# Editing a nanobody against a VOC domain protein

The target was a VOC domain-containing protein from Pseudomonadota. Its binding site lay mostly on beta strands, mixing aromatic side chains with lysines and asparagines.

Target sequence: MSHQISMTIDVADLTGAMDFYVGALSCDMKKKYSDGWAVVAAGGVNINLVEQPAGSVAAADHKRSYQRHWTPVHLDFGVENVPAAMELVKEHGGTVEGHVTSDGSDFAHCADPFGNGFCLVKT

Starting nanobody: QVQLVESGGGLVQAGGSLRLSCAASGSTSNMIARGWYRQAPGKERELVAAIMFDGTTIYADSVKGRFTISRDNAKNTVYLQMNSLKPEDTAVYYCNFDGENGEKGDGAIDEYWGKGTPVTVSS

Folding the sequences together gives this model.
């Protein structure tokens, strides 16, 4: 029996986060609980978007920062058209950091407006 | 398949306290949020407090510092401790659990609601 999991993305601004995840990444808006908490879905997976101020304590003495950072965990978003999705990412305040098209691969390294890295992957 | 029963409401003088309880029956292993809403006569139902799956709590601005939400997973119960009550807190209080609907596979959320427990705060 596997445990339940949940996914949470801390964001500096919930309105901007909903614009990015719904508008750029085609997530479905599921429920807004407050001005600082909403749930979106990607591929049937629920993601909590939670507004937390920069500098607030996240865990122990680690403080939240929305500067671009590297982390050993990231999301992959499957899309039909990687170049088109890259343009939507840029239009909604994200960043495209690289695009690899070789040997049948088509994927892009991106960041959301809150410094979180993710990939766009051709399906 | 989840039934919620609220208790602990009643009449209390301004400045007093009440503790609401919400006992759940049925499976709650798929719950992503648990909380309390209230509805005063002629007004929209509003969120009072909620607990996310990870234990993070959210409160309406009007109750911050006075109300505390908590849970007892062993008893499958959620509580709302209401201190320093004001006449403006007069409402019917509803327990709400939100669960993921795995059958649809699209991130759908099933909302479960109690019948409500009235709270009247006299001046």
């Amino acid at each position: 029996m596997s445990h339940q999991i949940s996914m949470t993305i801390d964001v500096a601004d919930l309105t901007g986060a909903m614009d990015f995840y719904v508008g750029a990444l085609s997530c479905d808006m599921k429920k807004k609980y407050s001005d600082g908490w909403a749930v979106v879905a990607a591929g049937g997976v629920n993601i909590n978007l939670v507004e937390q101020p920069a500098g607030s304590v996240a865990a122990a003495d680690h403080k939240r920062s929305y500067q671009r950072h590297w982390t050993p965990v990231h999301l992959d978003f499957g899309v039909e058209n990687v170049p088109a999705a890259m343009e939507l990412v840029k239009e909604h305040g994200g960043t495209v950091e690289g695009h690899v098209t070789s040997d049948g691969s088509d994927f892009a390294h991106c960041a959301d407006p809150f410094g979180n890295g993710f990939c766009l992957v051709k399906t | 398949q989840v039934q919620l029963v609220e208790s602990g409401g009643g009449l209390v003088q301004a400045g007093g306290s009440l503790r609401l309880s919400c006992a759940a029956s049925g499976s709650t292993s798929n719950m992503i949020a648990r909380g309390w809403y209230r509805q005063a006569p002629g007004k929209e139902r509003e969120l009072v407090a909620a607990i996310m799956f990870d234990g993070t709590t959210i409160y309406a601005d009007s109750v911050k510092g006075r109300f505390t939400i908590s849970r007892d997973n062993a008893k499958n119960t959620v509580y709302l401790q209401m201190n320093s009550l004001k006449p403006e807190d007069t409402a019917v209080y509803y327990c709400n659990f939100d669960g993921e609907n795995g059958e649809k596979g699209d991130g759908a959320i099933d909302e479960y609601w109690g019948k409500g427990t009235p709270v009247t705060v006299s001046s």

All structures and effects on binding were computed, and none was measured. Numbering runs sequentially along each chain, without an antibody scheme.

Initially, the binder's A33, L47, A50, M52 and I58 gathered around the target's aromatic pair, Y33 and W37. From the binder's CDR3 loop, D98 and E111 formed salt bridges with target K31. Each round edited the working design, meaning the best one so far.

## CDR2 and the target's N-terminal loop

Round 1 combined F53H and I58Y, and predicted recognition of the target was far poorer than at the start. In CDR2, F53 had rested against target Q4, I5 and S6, and I58 against target W37. Both replacements added polar groups to nonpolar contacts, but the variant could not be placed reliably, and neither edit can be singled out.

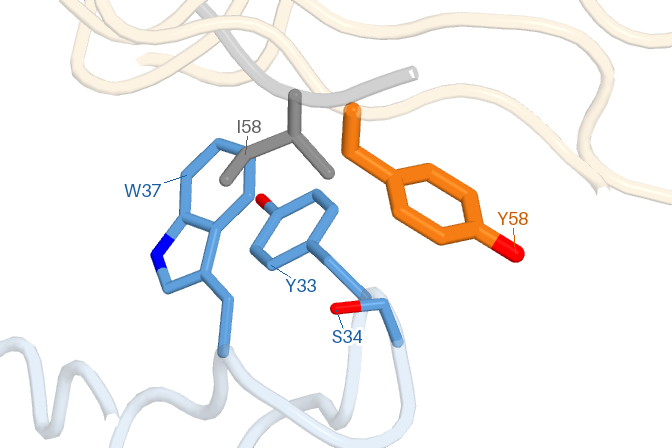
I58Y beside target Y33, S34 and W37, with the old side chain gray, the new one orange and target residues blue. Only one of the repeated predictions is pictured each time, with dashes for its possible hydrogen bonds; the text counts only contacts that most of the models share.

In round 2, F53T likely made the nanobody a far looser binder than the working design. No dependable binding geometry emerged. Threonine is small and polar, and probably could not cover target Q4, I5 and S6 as the phenyl ring had.

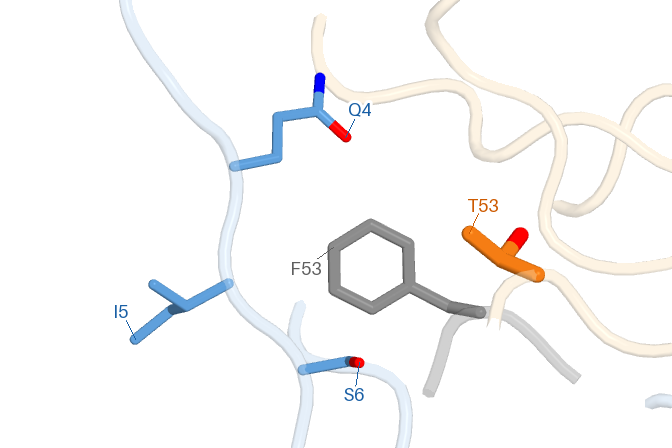
F53T beside target Q4, I5 and S6.

## CDR3 beside target K30

Round 3's edit, D106G, boosted predicted affinity and entered the working design. This CDR3 position hydrogen-bonded to target K30 through its backbone, so the bond survived removal of the side chain. Glycine may have let the loop settle more comfortably.

Elsewhere, binder M52 gained contact with target Y33, and binder F53 traded target Q4 for W37 and N48. Binder M31 lost its hydrogen bond to target Q4, and binder A33 its contact with target W37.

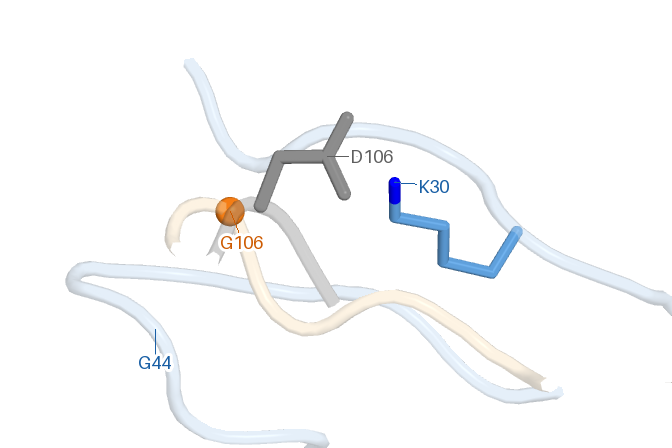
D106G beside target K30 and G44.

## Around the target's aromatic pair

Round 4 tried I32K, and its predicted effect on binding was strongly negative. I32, in CDR1, had leaned on target Y33, whereas the variant had no clear placement. Putting a charge where a hydrophobic side chain had sat was plausibly costly.

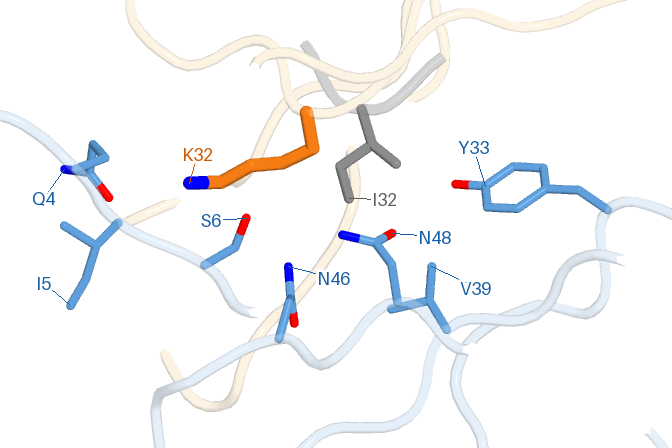
I32K with target residues including Y33, V39, N46 and N48.

In round 5's models, the I32M and N96Y variant bound far less favorably than the working design. Binder I32 had met target Y33, while N96 in CDR3 had only grazed target K31. Methionine's different shape or tyrosine's bulk could have been responsible, but the complex was too uncertain to tell.

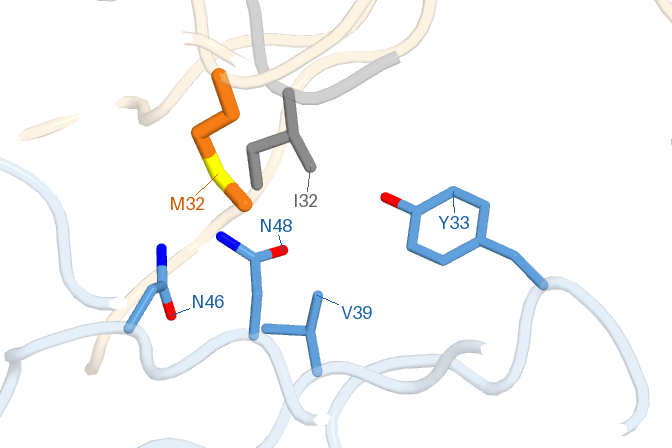
I32M beside target Y33, V39, N46 and N48.

With A33W in round 6, predicted recognition was far poorer. The CDR1 alanine had set its methyl group against target Y33. No convincing complex formed with tryptophan, suggesting that there was little room for a large side chain.

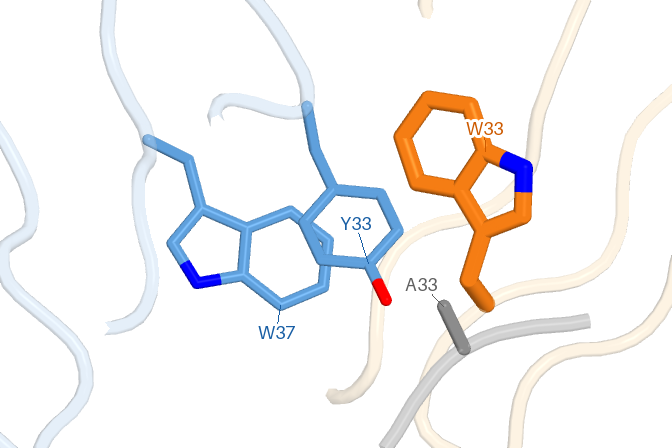
A33W beside target Y33 and W37.

Round 7 repeated F53T, now in the design carrying G106, and the binder was again predicted to be much looser. This time binder F53 had been lying against target W37 and N48, and threonine left the docking unresolved. The ring seemed to matter in either setting.

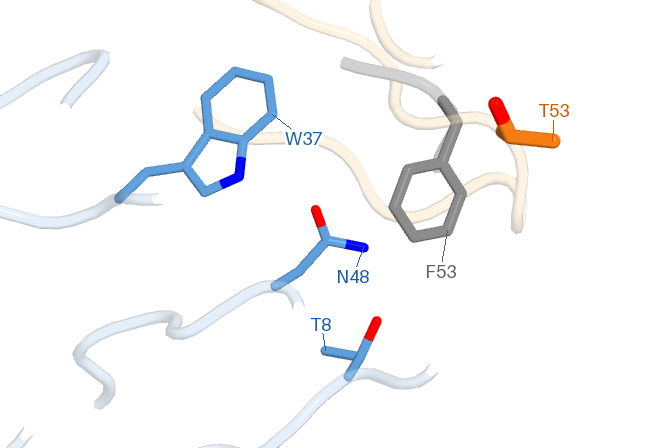
F53T beside target T8, W37 and N48.

In round 8, I58H and E100L severely compromised predicted affinity. Binder I58 had touched target Y33 and S34, and E100 in CDR3 had hydrogen-bonded to target N46. Leucine's side chain cannot make that bond, and histidine is more polar than isoleucine. Either change could explain the lack of a credible complex.

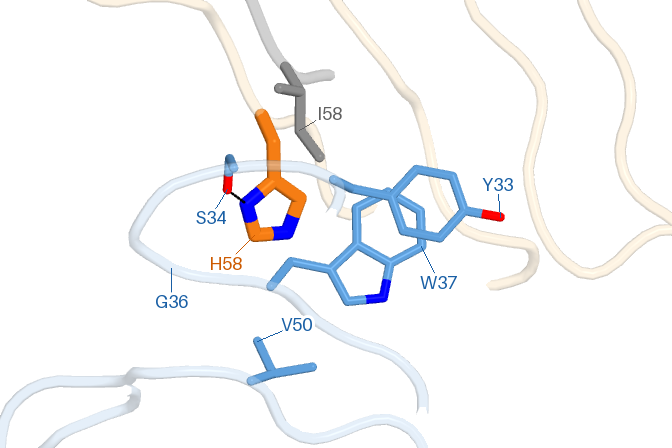
I58H with target residues including Y33, S34 and W37.

## Across the three binding loops

The computed effect of round 9's G107H was negative. The CDR3 glycine had lightly brushed target K30, A41, G44, V45 and N46, while histidine hydrogen-bonded to target D28. The new bond apparently did not repay the cost of fitting a side chain into this stretch of loop.

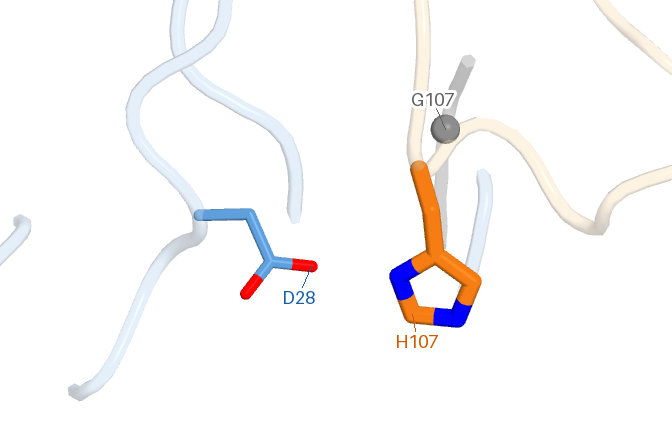
G107H near target D28, with the old binder laid onto the new pose.

Round 10 paired A33R with T56D, and the modelled variant bound far less favorably. Binder A33 had contacted target Y33, and T56 in CDR2 had contacted target W37. Both positions became charged, and no trustworthy arrangement was found. Crowding at position 33 would fit round 6, although T56D may have contributed.

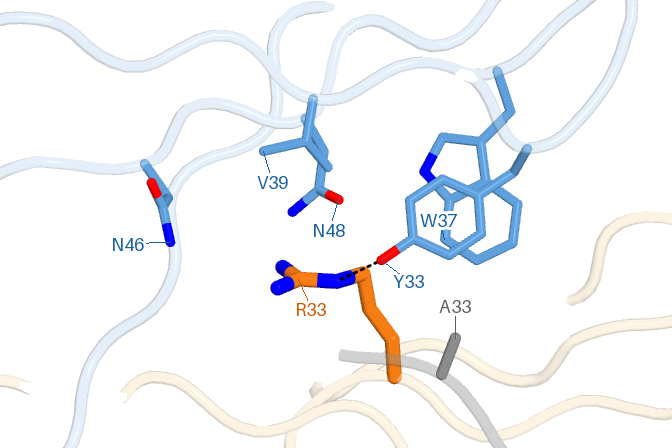
A33R with target residues including Y33, W37 and V39.

With T56F and D98E in round 11, predicted recognition was much poorer. Binder T56 had adjoined target W37, while binder D98 had made a salt bridge to target K31 and a hydrogen bond to target Y33. Both side chains grew, possibly disturbing that fit, but their new contacts could not be established.

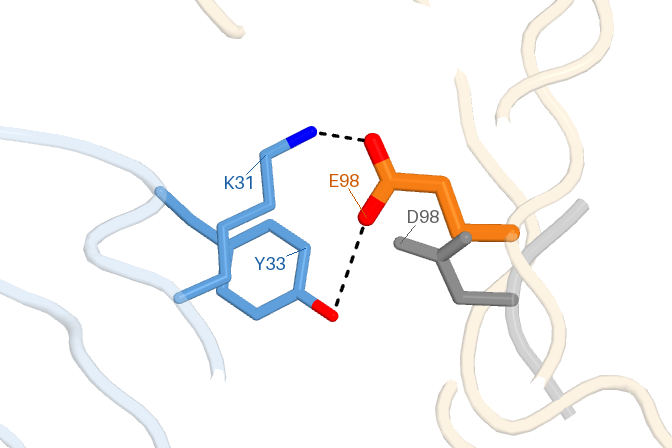
D98E beside target K31 and Y33.

Round 12's D54L and G106H were predicted to loosen binding. In CDR2, D54 had touched target W37, whereas leucine met target Q4 and I5. Binder H106 lost glycine's backbone bond to target K30 and only skimmed target D28.

The nanobody shifted, with its E100 and E111 gaining salt bridges to target K30 and K31, respectively, and its F53 leaving target W37 and N48. The added charge pairs apparently did not offset the losses.

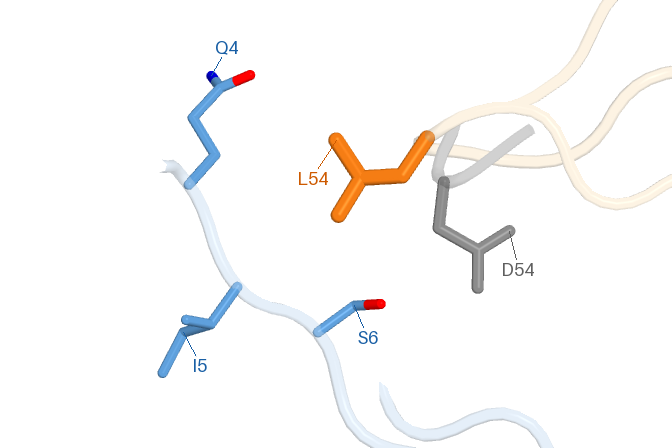
D54L beside target Q4, I5 and S6, with the old binder laid onto the new pose.

## CDR3 and the target's polar residues

In round 13, G107W sharply reduced predicted affinity. Glycine had sat close to target A41 and G44 through N46, but tryptophan left the binder without a well-defined position. Together with G107H, this suggested that the loop needed glycine's small size or flexibility.

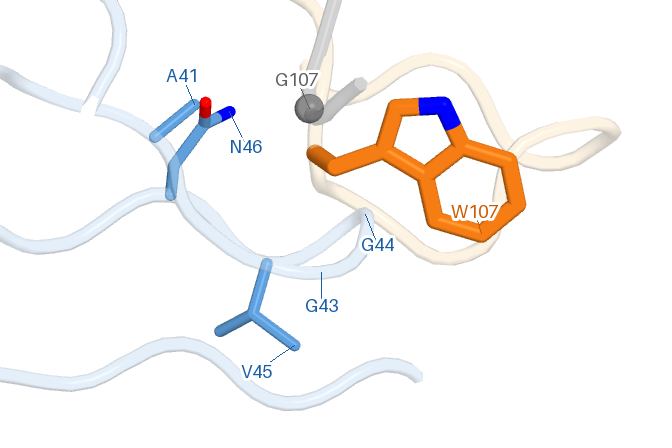
G107W near target A41 and G43 through N46, with the variant laid onto the earlier design's pose.

Round 14 combined N30T and D98M, with a strongly negative computed effect. N30 in CDR1 had scarcely reached target Q4, while binder D98 had engaged target K31 and Y33. The variant's placement was uncertain. Losing the carboxylate is a plausible cause, though the edits were not separated.

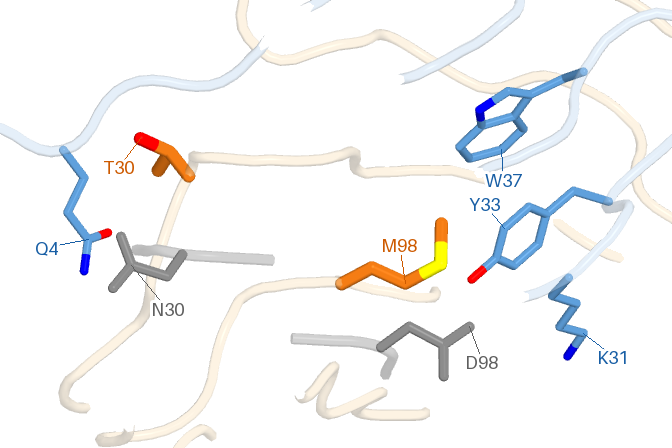
D98M and N30T with target Q4, K31, Y33 and W37.

In round 15's models, the E100T and G106I variant bound much less favorably. Threonine may have been too short to keep binder E100's bond to target N46, and branched isoleucine may have restricted the backbone that bonded to target K30. There was no reliable structure to distinguish these explanations.

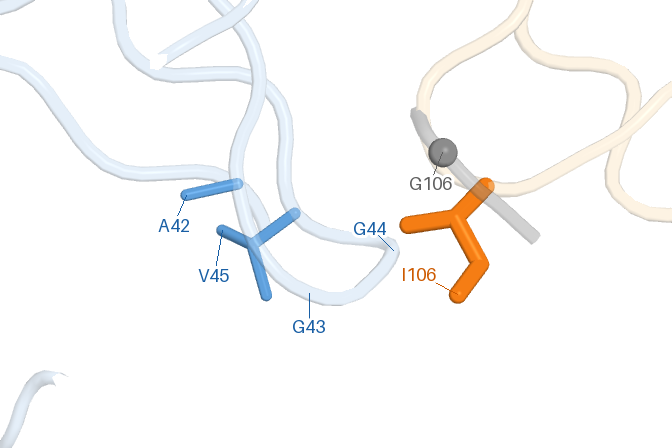
G106I beside target A42, G43, G44 and V45.

## CDR2 and CDR3 over the target's strands

Round 16 introduced M52L and G99K, and predicted recognition improved greatly. Both joined the working design. In CDR2, M52 had lain against target Y33 and W37, whereas leucine met target W37 and N48. Position 99 in CDR3 made no consistent target contact before or after.

The nanobody shifted, and its N30 and M31 gained backbone hydrogen bonds to target Q4. Binder A33 moved from target Y33 to W37, binder F53 left that tryptophan, and binder Y37 lost a hydrogen bond to target K31. Leucine may have fitted better, or lysine may have acted indirectly through the loop, so neither gets sole credit.

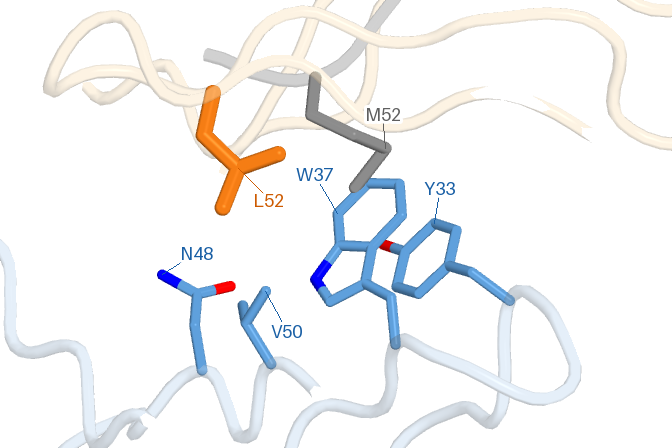
M52L beside target Y33, W37, N48 and V50.

In round 17, D98E and A108L were predicted to make the binder looser than the new working design. Glutamate preserved aspartate's interactions with target K31 and Y33. In CDR3, A108 had grazed target K30, while leucine grazed target N46. Neighboring binder G107 lost its backbone bond to target N46, which may explain the decline.

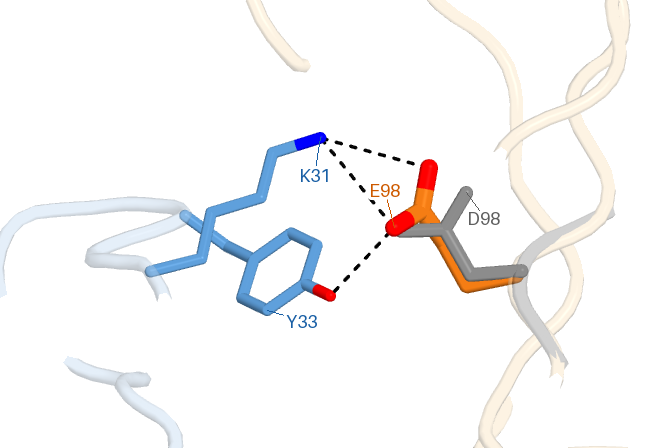
D98E beside target K31 and Y33.

Round 18's I109D heavily compromised predicted affinity. The CDR3 isoleucine had nestled against target V39, but aspartate, a poor chemical match for valine, found no lasting partner. Binder D98 also lost its salt bridge to target K31, and binder G107 its bond to target N46. The hydrophobic contact had probably helped position the whole loop.

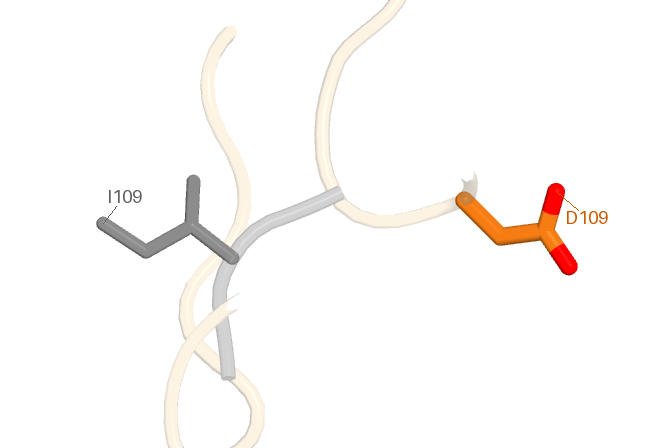
I109D, with the old binder laid onto the new pose and no target residue close enough to draw.

## The whole interface

The best design came from round 16 and carried M52L, G99K and D106G. It was predicted to bind far better than the start, with moderate confidence in the modelled interface.

Final sequence: QVQLVESGGGLVQAGGSLRLSCAASGSTSNMIARGWYRQAPGKERELVAAILFDGTTIYADSVKGRFTISRDNAKNTVYLQMNSLKPEDTAVYYCNFDKENGEKGGGAIDEYWGKGTPVTVSS

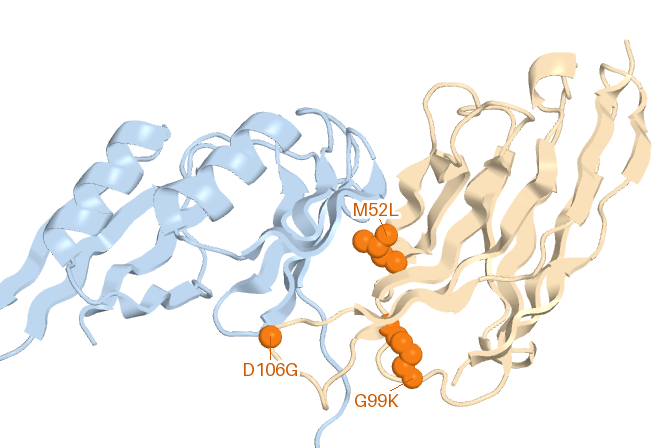
The final complex, with the target pale blue, the binder pale orange and side chains that differ from the start as orange spheres.

The predictions favored a hydrophobic surface around target W37, built from binder A33, L47, A50, L52 and I58, with position 33 kept small. They also favored phenylalanine at binder position 53, against target Q4, I5 and S6, and isoleucine at positions 32 and 109, the latter against target V39.

In CDR3, the preferred design used acidic side chains for polar contacts: D98 and E111 with target K31, and E100 with target N46. Glycines at binder positions 106 and 107 supplied backbone bonds to target K30 and N46. Binder K99 was favored only as tested, alongside L52.

The models argued against bulk at binder positions 33 and 107, and less directly at 106. They also disfavored lysine at 32, aspartate at 109 and replacing the ring at 53 with a small polar side chain.